The target is a CBS domain-containing protein from Haloferacales.

Target sequence: MQQERTAVTRLMTSGVLTVTAETAVEDAAKLFLSEDVGSVVVVDEDDKPIGMFTNTDLAAFVAEGGSGGETAVSEYMTERVVAIGSQDSVRDAAAKMIIHGIHHLPVTDDHGSVVGMLSTMDLTSHFSYSGGSDMI

Starting minibinder sequence: SERRKRRRIERRYRPELRRLRRRGVSEENAKPILFRVLVIRELGFPAEADEMAEELIEEVAAKGNPDAFDLSDSEVFTRYFDRFLAELDRKAAQ

Here is the predicted structure of the unmutated complex.
Amino acid sequence: MQQERTAVTRLMTSGVLTVTAETAVEDAAKLFLSEDVGSVVVVDEDDKPIGMFTNTDLAAFVAEGGSGGETAVSEYMTERVVAIGSQDSVRDAAAKMIIHGIHHLPVTDDHGSVVGMLSTMDLTSHFSYSGGSDMI
Amino acid sequence: SERRKRRRIERRYRPELRRLRRRGVSEENAKPILFRVLVIRELGFPAEADEMAEELIEEVAAKGNPDAFDLSDSEVFTRYFDRFLAELDRKAAQ
């Protein structure tokens, strides 16, 4: 009998960068460059996830002629955040990704604070672990 | 975000998007269908994703109102979702 499923914390990328809703788009872009990341989670004052701001959102800002350091990430972020608990199973994370049609899940602790990020790529090696050699 | 989703769908599932559109499904309603297919593909199940896409298009074609098609009522989506979860359970048991 299977006793325990793999917890999200084993596969997630810890240390995901967060910003506030009021963070300027330029400052988020500097973080993308300095930290070599393509996304940040937007959090409220309790570190709860309220949105995502990505390279794609930055590209949209630029394409619309955006300028100046006062435009906030909240104006361009994706506000529908579906998250997964750090102690939830990898299976449950995959189910959420499929049901909601998303490929990145912010990971939260027992208090709802963001502690990491889980992507479809993070799960791929886990699901192929016992499946073997033919991934093509 | 919506622009990125559209480009990812068009890169891999452009023929399927066109087929849904020709059956009367708006782009707004076709993209959520195909992006779930794309998630299954990205999780390492490309054959299942392609089969599911084909069967979903056929299921939509059989409906009297294709643009009112709802994945929660889809026999095809439910069957593939159940198969995917069963495969995950099988891999975990090894």

Every structure and binding outcome described here is a computational prediction, not a measurement.

## Trial 1: F81Q + K91E

F81Q + K91E leaves the binder far weaker in the prediction. In the starting design, helix 4 of the binder rests F81 against target A95, I98 and I99, and K91 against target F127. The variant cannot be placed reliably, so its contacts are unknown. Polar glutamine plausibly suits that hydrophobic patch poorly, though the charge reversal may also matter. The starting design remains the running best.

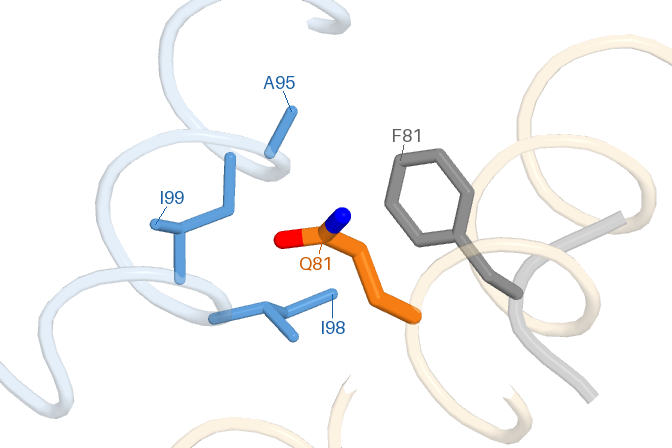
F81Q, with the old side chain in gray, the new one in orange, and target A95, I98 and I99 in blue. The close-ups each come from a single predicted structure, whose polar contacts are dashed; the text counts only contacts that most of the models share.

## Trial 2: R36K + E42F

Judged against the running best, R36K + E42F confers greatly diminished predicted binding. On binder helix 2, R36 hydrogen-bonds to the backbone of target I99, and E42 to target T120. The variant has no dependable pose. Lysine keeps the charge but lacks arginine's reach, while phenylalanine's side chain cannot replace glutamate's hydrogen bond, so either swap could be responsible.

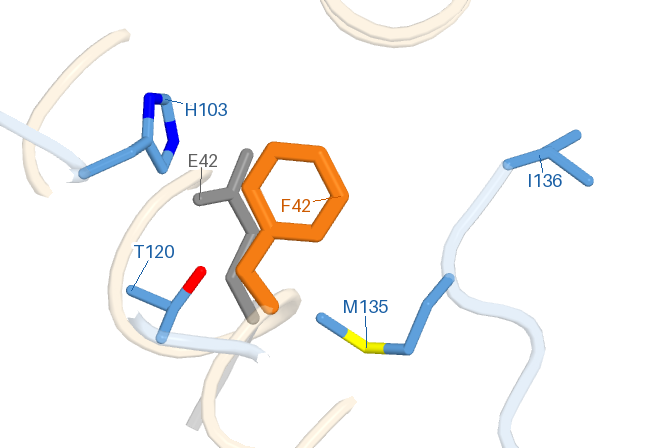
E42F beside target H103, T120, M135 and I136.

## Trial 3: R7E + F77V

R7E + F77V likely disfavors complex formation, and strongly. Binder R7, on helix 1, has no steady target contact, whereas F77, on helix 4, leans on target I98. The variant's placement is uncertain. Valine may be too short to reach I98, but an indirect effect of the charge reversal cannot be excluded.

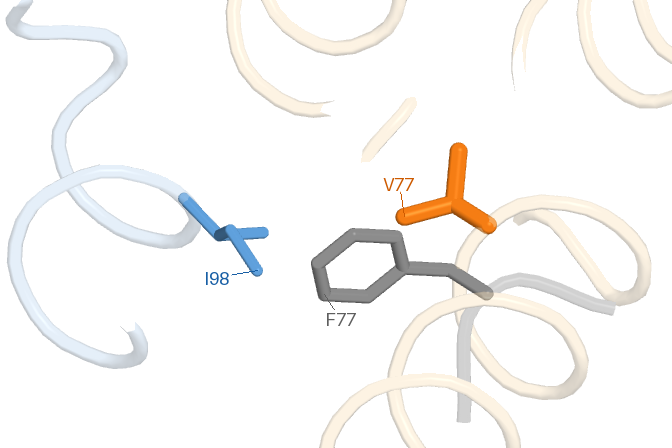
F77V next to target I98.

## Trial 4: N29D + L43F

Grafting N29D + L43F onto the running best greatly loosens its predicted grip. Both positions lie on binder helix 2, where N29 makes no lasting target contact and L43 nestles among target I98, T120 and L123. No convincing complex emerges, perhaps because a rigid aromatic ring crowds the space that leucine fills.

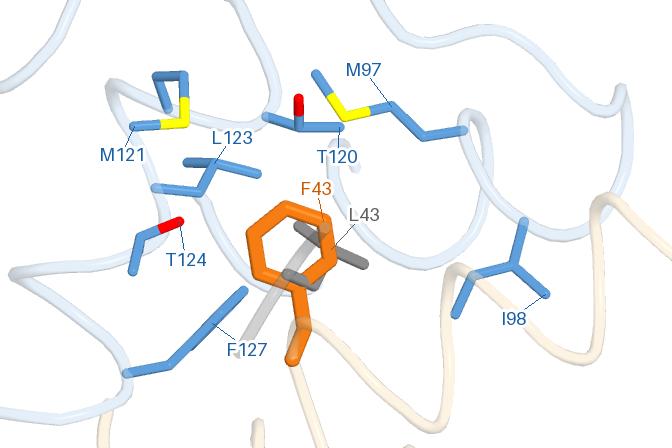
L43F laid onto the earlier design's pose, near target I98, T120 and L123.

## Trial 5: R36D + E42F

By the model's reckoning, the R36D + E42F variant is a much weaker binder than the running best. Besides bonding to the target backbone, binder R36 lies against target H100 and G101. Aspartate is short and cannot donate that hydrogen bond. With E42F again present and the pose unresolved, the two effects cannot be separated.

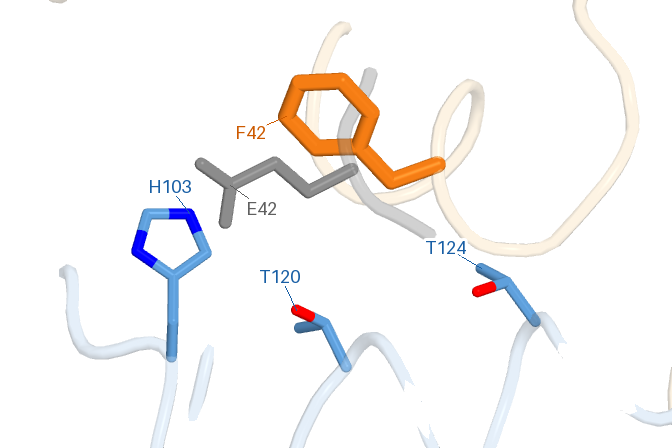
E42F with target H103, T120 and T124.

## Trial 6: S1H + F81L

S1H + F81L leaves the binder about equally good in the prediction, and is not carried forward. Binder S1 grazes target T56, while H1 has no steady partner. Binder L81 keeps phenylalanine's contacts with target I98 and I99 but loses A95. This suggests that hydrophobic contact with the isoleucines matters more than an aromatic ring.

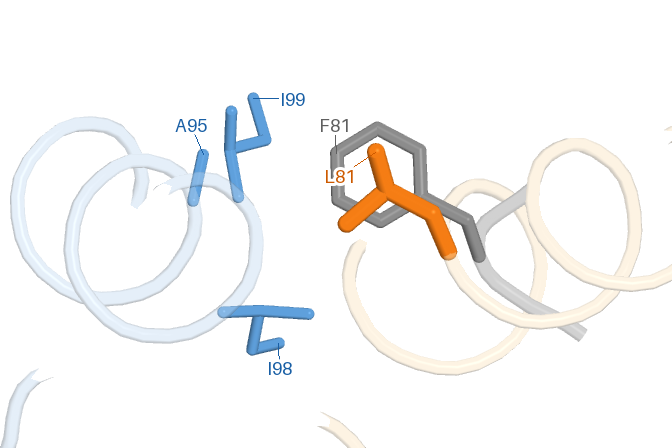
F81L facing target A95, I98 and I99.

## Trial 7: L43A + F81M

Against the running best, L43A + F81M confers sharply diminished computed binding. Binder L43 and F81 both touch target I98, from different helices, and the variant finds no reliable fit. Alanine probably leaves a cavity, and flexible methionine may replace the ring imperfectly, but neither swap is tested alone.

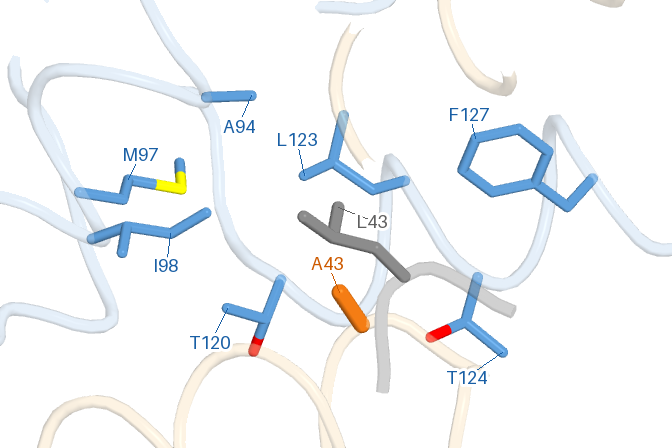
L43A amid target residues including I98, T120 and L123.

## Trial 8: V39W + K91L

V39W + K91L is expected to disfavor complex formation heavily. Binder V39, on helix 2, sits against target M97, I98 and G101. Glycine lets a helix approach closely, so tryptophan may simply not fit. The variant's contacts are undetermined, and replacing binder K91 beside target F127 could contribute.

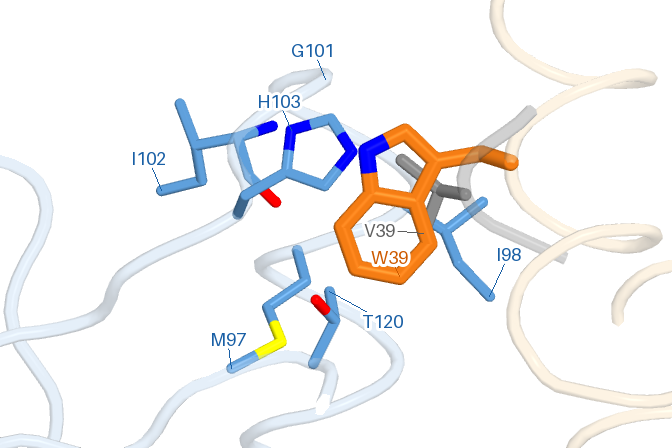
V39W with nearby target residues, including M97, I98 and G101.

## Trial 9: V39H + L85Y

Adding V39H + L85Y to the running best loosens its modelled grip severely. Binder V39 again gives way to something larger, while L85, which meets target R91 and A95 from helix 4, becomes a ring bearing a hydroxyl. Extra bulk or polarity at either site could spoil the fit, though there is no trustworthy pose to confirm it.

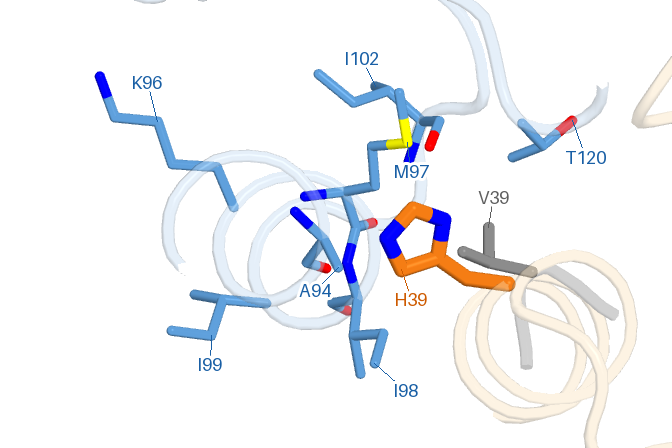
V39H laid onto the earlier design's pose, near target M97, I98 and I102.

## Trial 10: E42S + F77L

The model rates the E42S + F77L variant a weaker binder than the running best. Its position on the target is uncertain. Serine may fall short of target T120, which binder E42 reaches, and leucine may cover target I98 less well than binder F77 does.

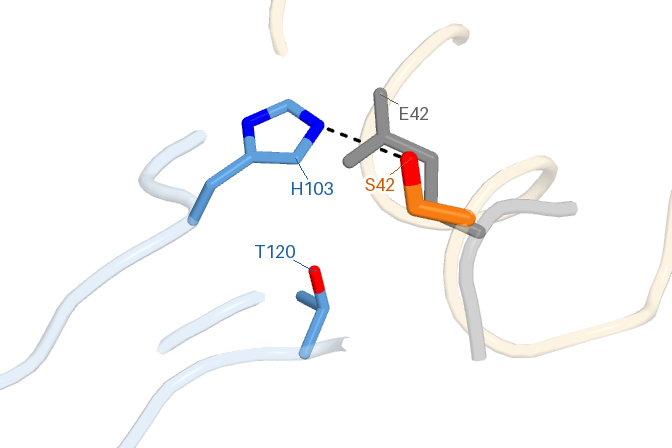
E42S beside target H103 and T120.

## Trial 11: E42T + F84L

E42T + F84L leaves predicted binding about as good as before, and the running best stands. The pose shifts: binder T42 hydrogen-bonds to target H103 instead of T120, while its backbone keeps the bond to target T124. Binder L84 only brushes target I98, where F84 rests firmly. The new polar contact may offset these losses.

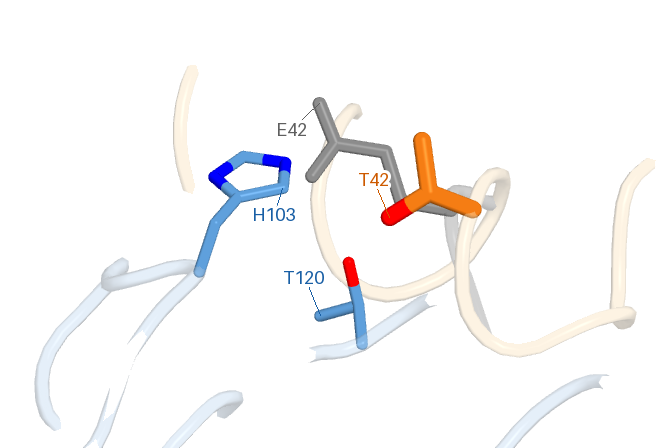
E42T beside target H103 and T120.

## Trial 12: R4Y + L43I

Judged against the running best, R4Y + L43I confers essentially no change in predicted binding, and is set aside. Binder position 4 skims target T56 either way. Binder I43 retains leucine's contacts with target I98, T120 and L123 and adds A94, so a branched aliphatic residue of the same size appears acceptable here.

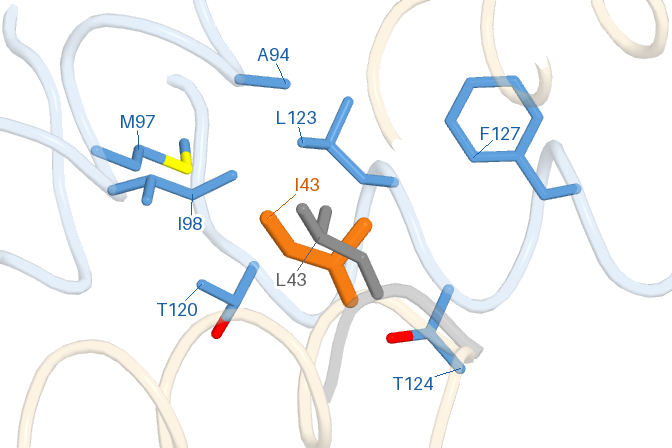
L43I among target residues including A94, I98, T120 and L123.

## Trial 13: R36Y + L43M

R36Y + L43M is predicted to disfavor complex formation by a wide margin. No clear binding mode results. Tyrosine is unlikely to reproduce the bond from binder R36 to the backbone of target I99, and unbranched methionine may fit less snugly than leucine against target I98 and L123. Either could explain the loss.

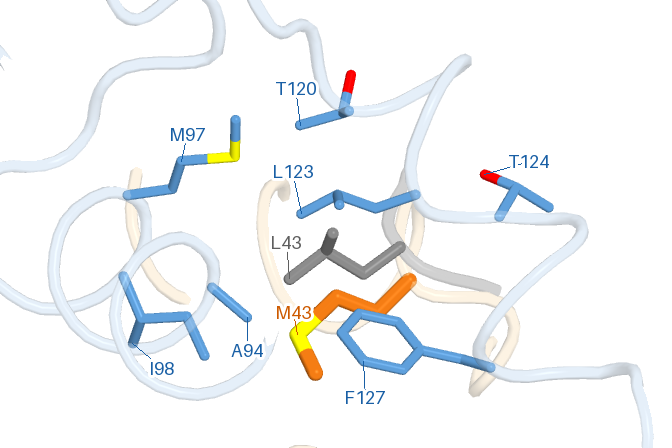
L43M laid onto the earlier design's pose, near target I98, T120 and L123.

## Trial 14: F35A + K91R

Grafting F35A + K91R onto the running best improves its predicted grip, and both swaps are carried forward. On binder helix 2, A35 touches target G101 just as F35 does, so the ring seems dispensable. Where binder K91 lies against target F127, the new arginine hydrogen-bonds to that residue's backbone. Elsewhere, binder D89 loses its packing against target R91. The gain could come from the new bond, reduced bulk, or both.

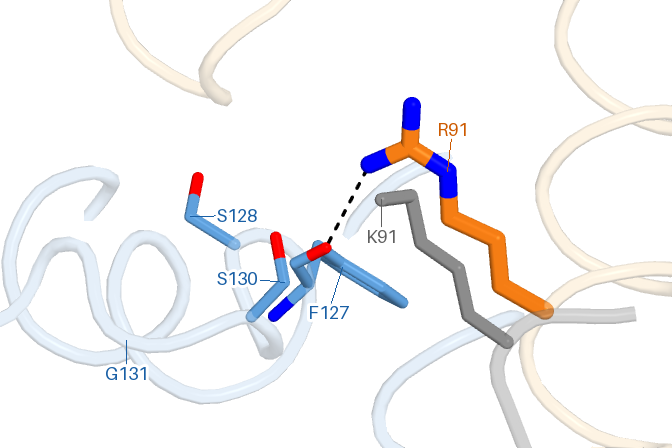
K91R with target F127, S128, S130 and G131.

## Trial 15: E2N + F81Y

By the model's reckoning, the E2N + F81Y variant binds about as well as the new running best, and it is not kept. Binder N2 preserves E2's contact with target M121 and removes a negative charge near target D122. Binder Y81 holds target I98 and I99 but loses A95. Binder F77 also gains target I99, while binder R6 loses target H103. These changes may cancel out.

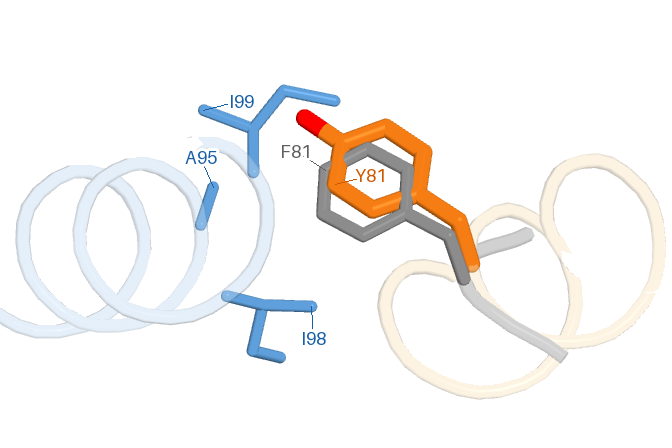
F81Y facing target A95, I98 and I99.

## Trial 16: R3F + K5R

R3F + K5R leaves the binder stronger in the prediction, and this variant becomes the running best. On binder helix 1, R3 lightly touches target F32, D36, V37, G38 and N55, whereas F3 grazes only N55. Binder R5 settles against target M121, which K5 scarcely reaches, and binder E2 gains a hydrogen bond to target H104. Together, the swaps may seat this helix better.

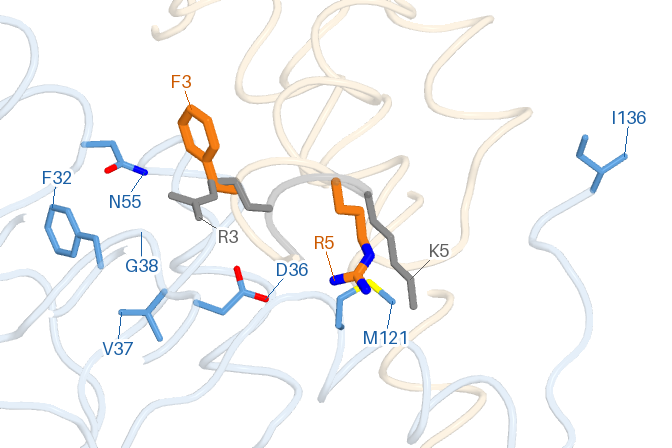
R3F + K5R with target residues including F32, D36, N55 and M121.

## Trial 17: I40L + E48I

Judged against the running best, I40L + E48I confers improved predicted binding, and both swaps are kept. Binder position 40, on helix 2, contacts target I98 before and after. Position 48, on helix 3, has no steady target contact in either form, and binder L85 loses touch with target A95. The contacts do not explain the gain.

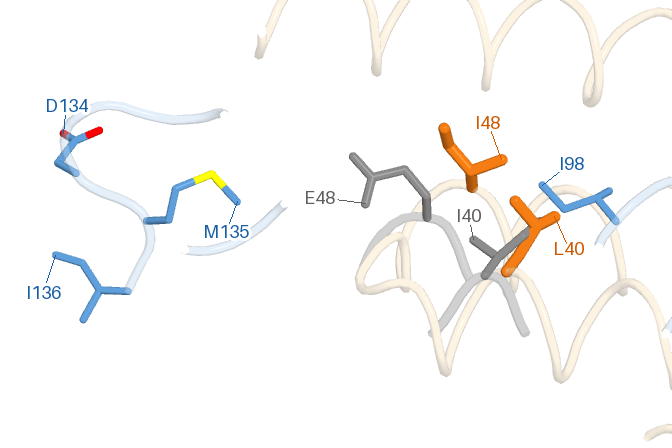
I40L + E48I with target I98, D134, M135 and I136.

## What this target wants

The overall best design carries R3F + K5R + F35A + I40L + E48I + K91R. It is predicted to bind far better than the start, with a confidently modelled interface.

Final sequence: SEFRRRRRIERRYRPELRRLRRRGVSEENAKPILARVLVLRELGFPAIADEMAEELIEEVAAKGNPDAFDLSDSEVFTRYFDRFLAELDRRAAQ

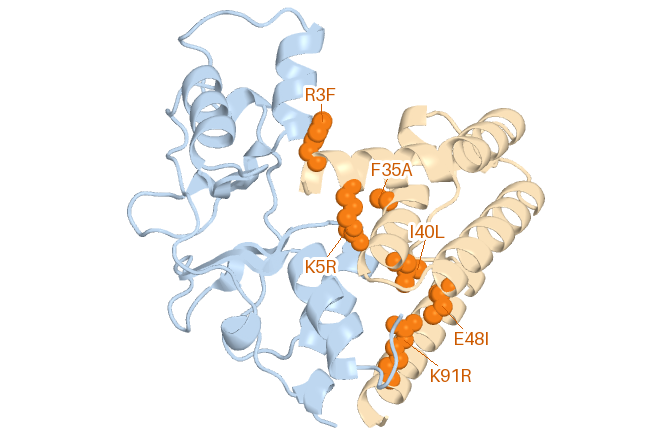
The final complex, with the target in pale blue, the binder in pale orange, and side chains that differ from the start as orange spheres.

The predictions favor a hydrophobic cluster around target I98, built from binder V39, L40 and L43 on helix 2 and F77, F81 and F84 on helix 4. Position 39 seems to need a compact side chain, and 43 a branched aliphatic one of leucine's size. Position 81 tolerates leucine or tyrosine, and 84 leucine.

Around this core, they favor polar anchors: binder R36 bonding to the backbone of target I98 and I99, E42 to target H103 and T120, and E2 to target H104, with binder D89 forming a salt bridge to target R91. Threonine appears workable at binder position 42, and alanine suffices at 35. The binder's new arginines at 5 and 91 accompany gains, but their contacts do not persist in the final model.

The predictions argue against bulky rings at binder position 39, departing from leucine's size and branching at 43, shrinking F77, replacing R36, and placing phenylalanine at 42 or glutamine at 81. Because every trial pairs two swaps, each of these single-position lessons remains an inference.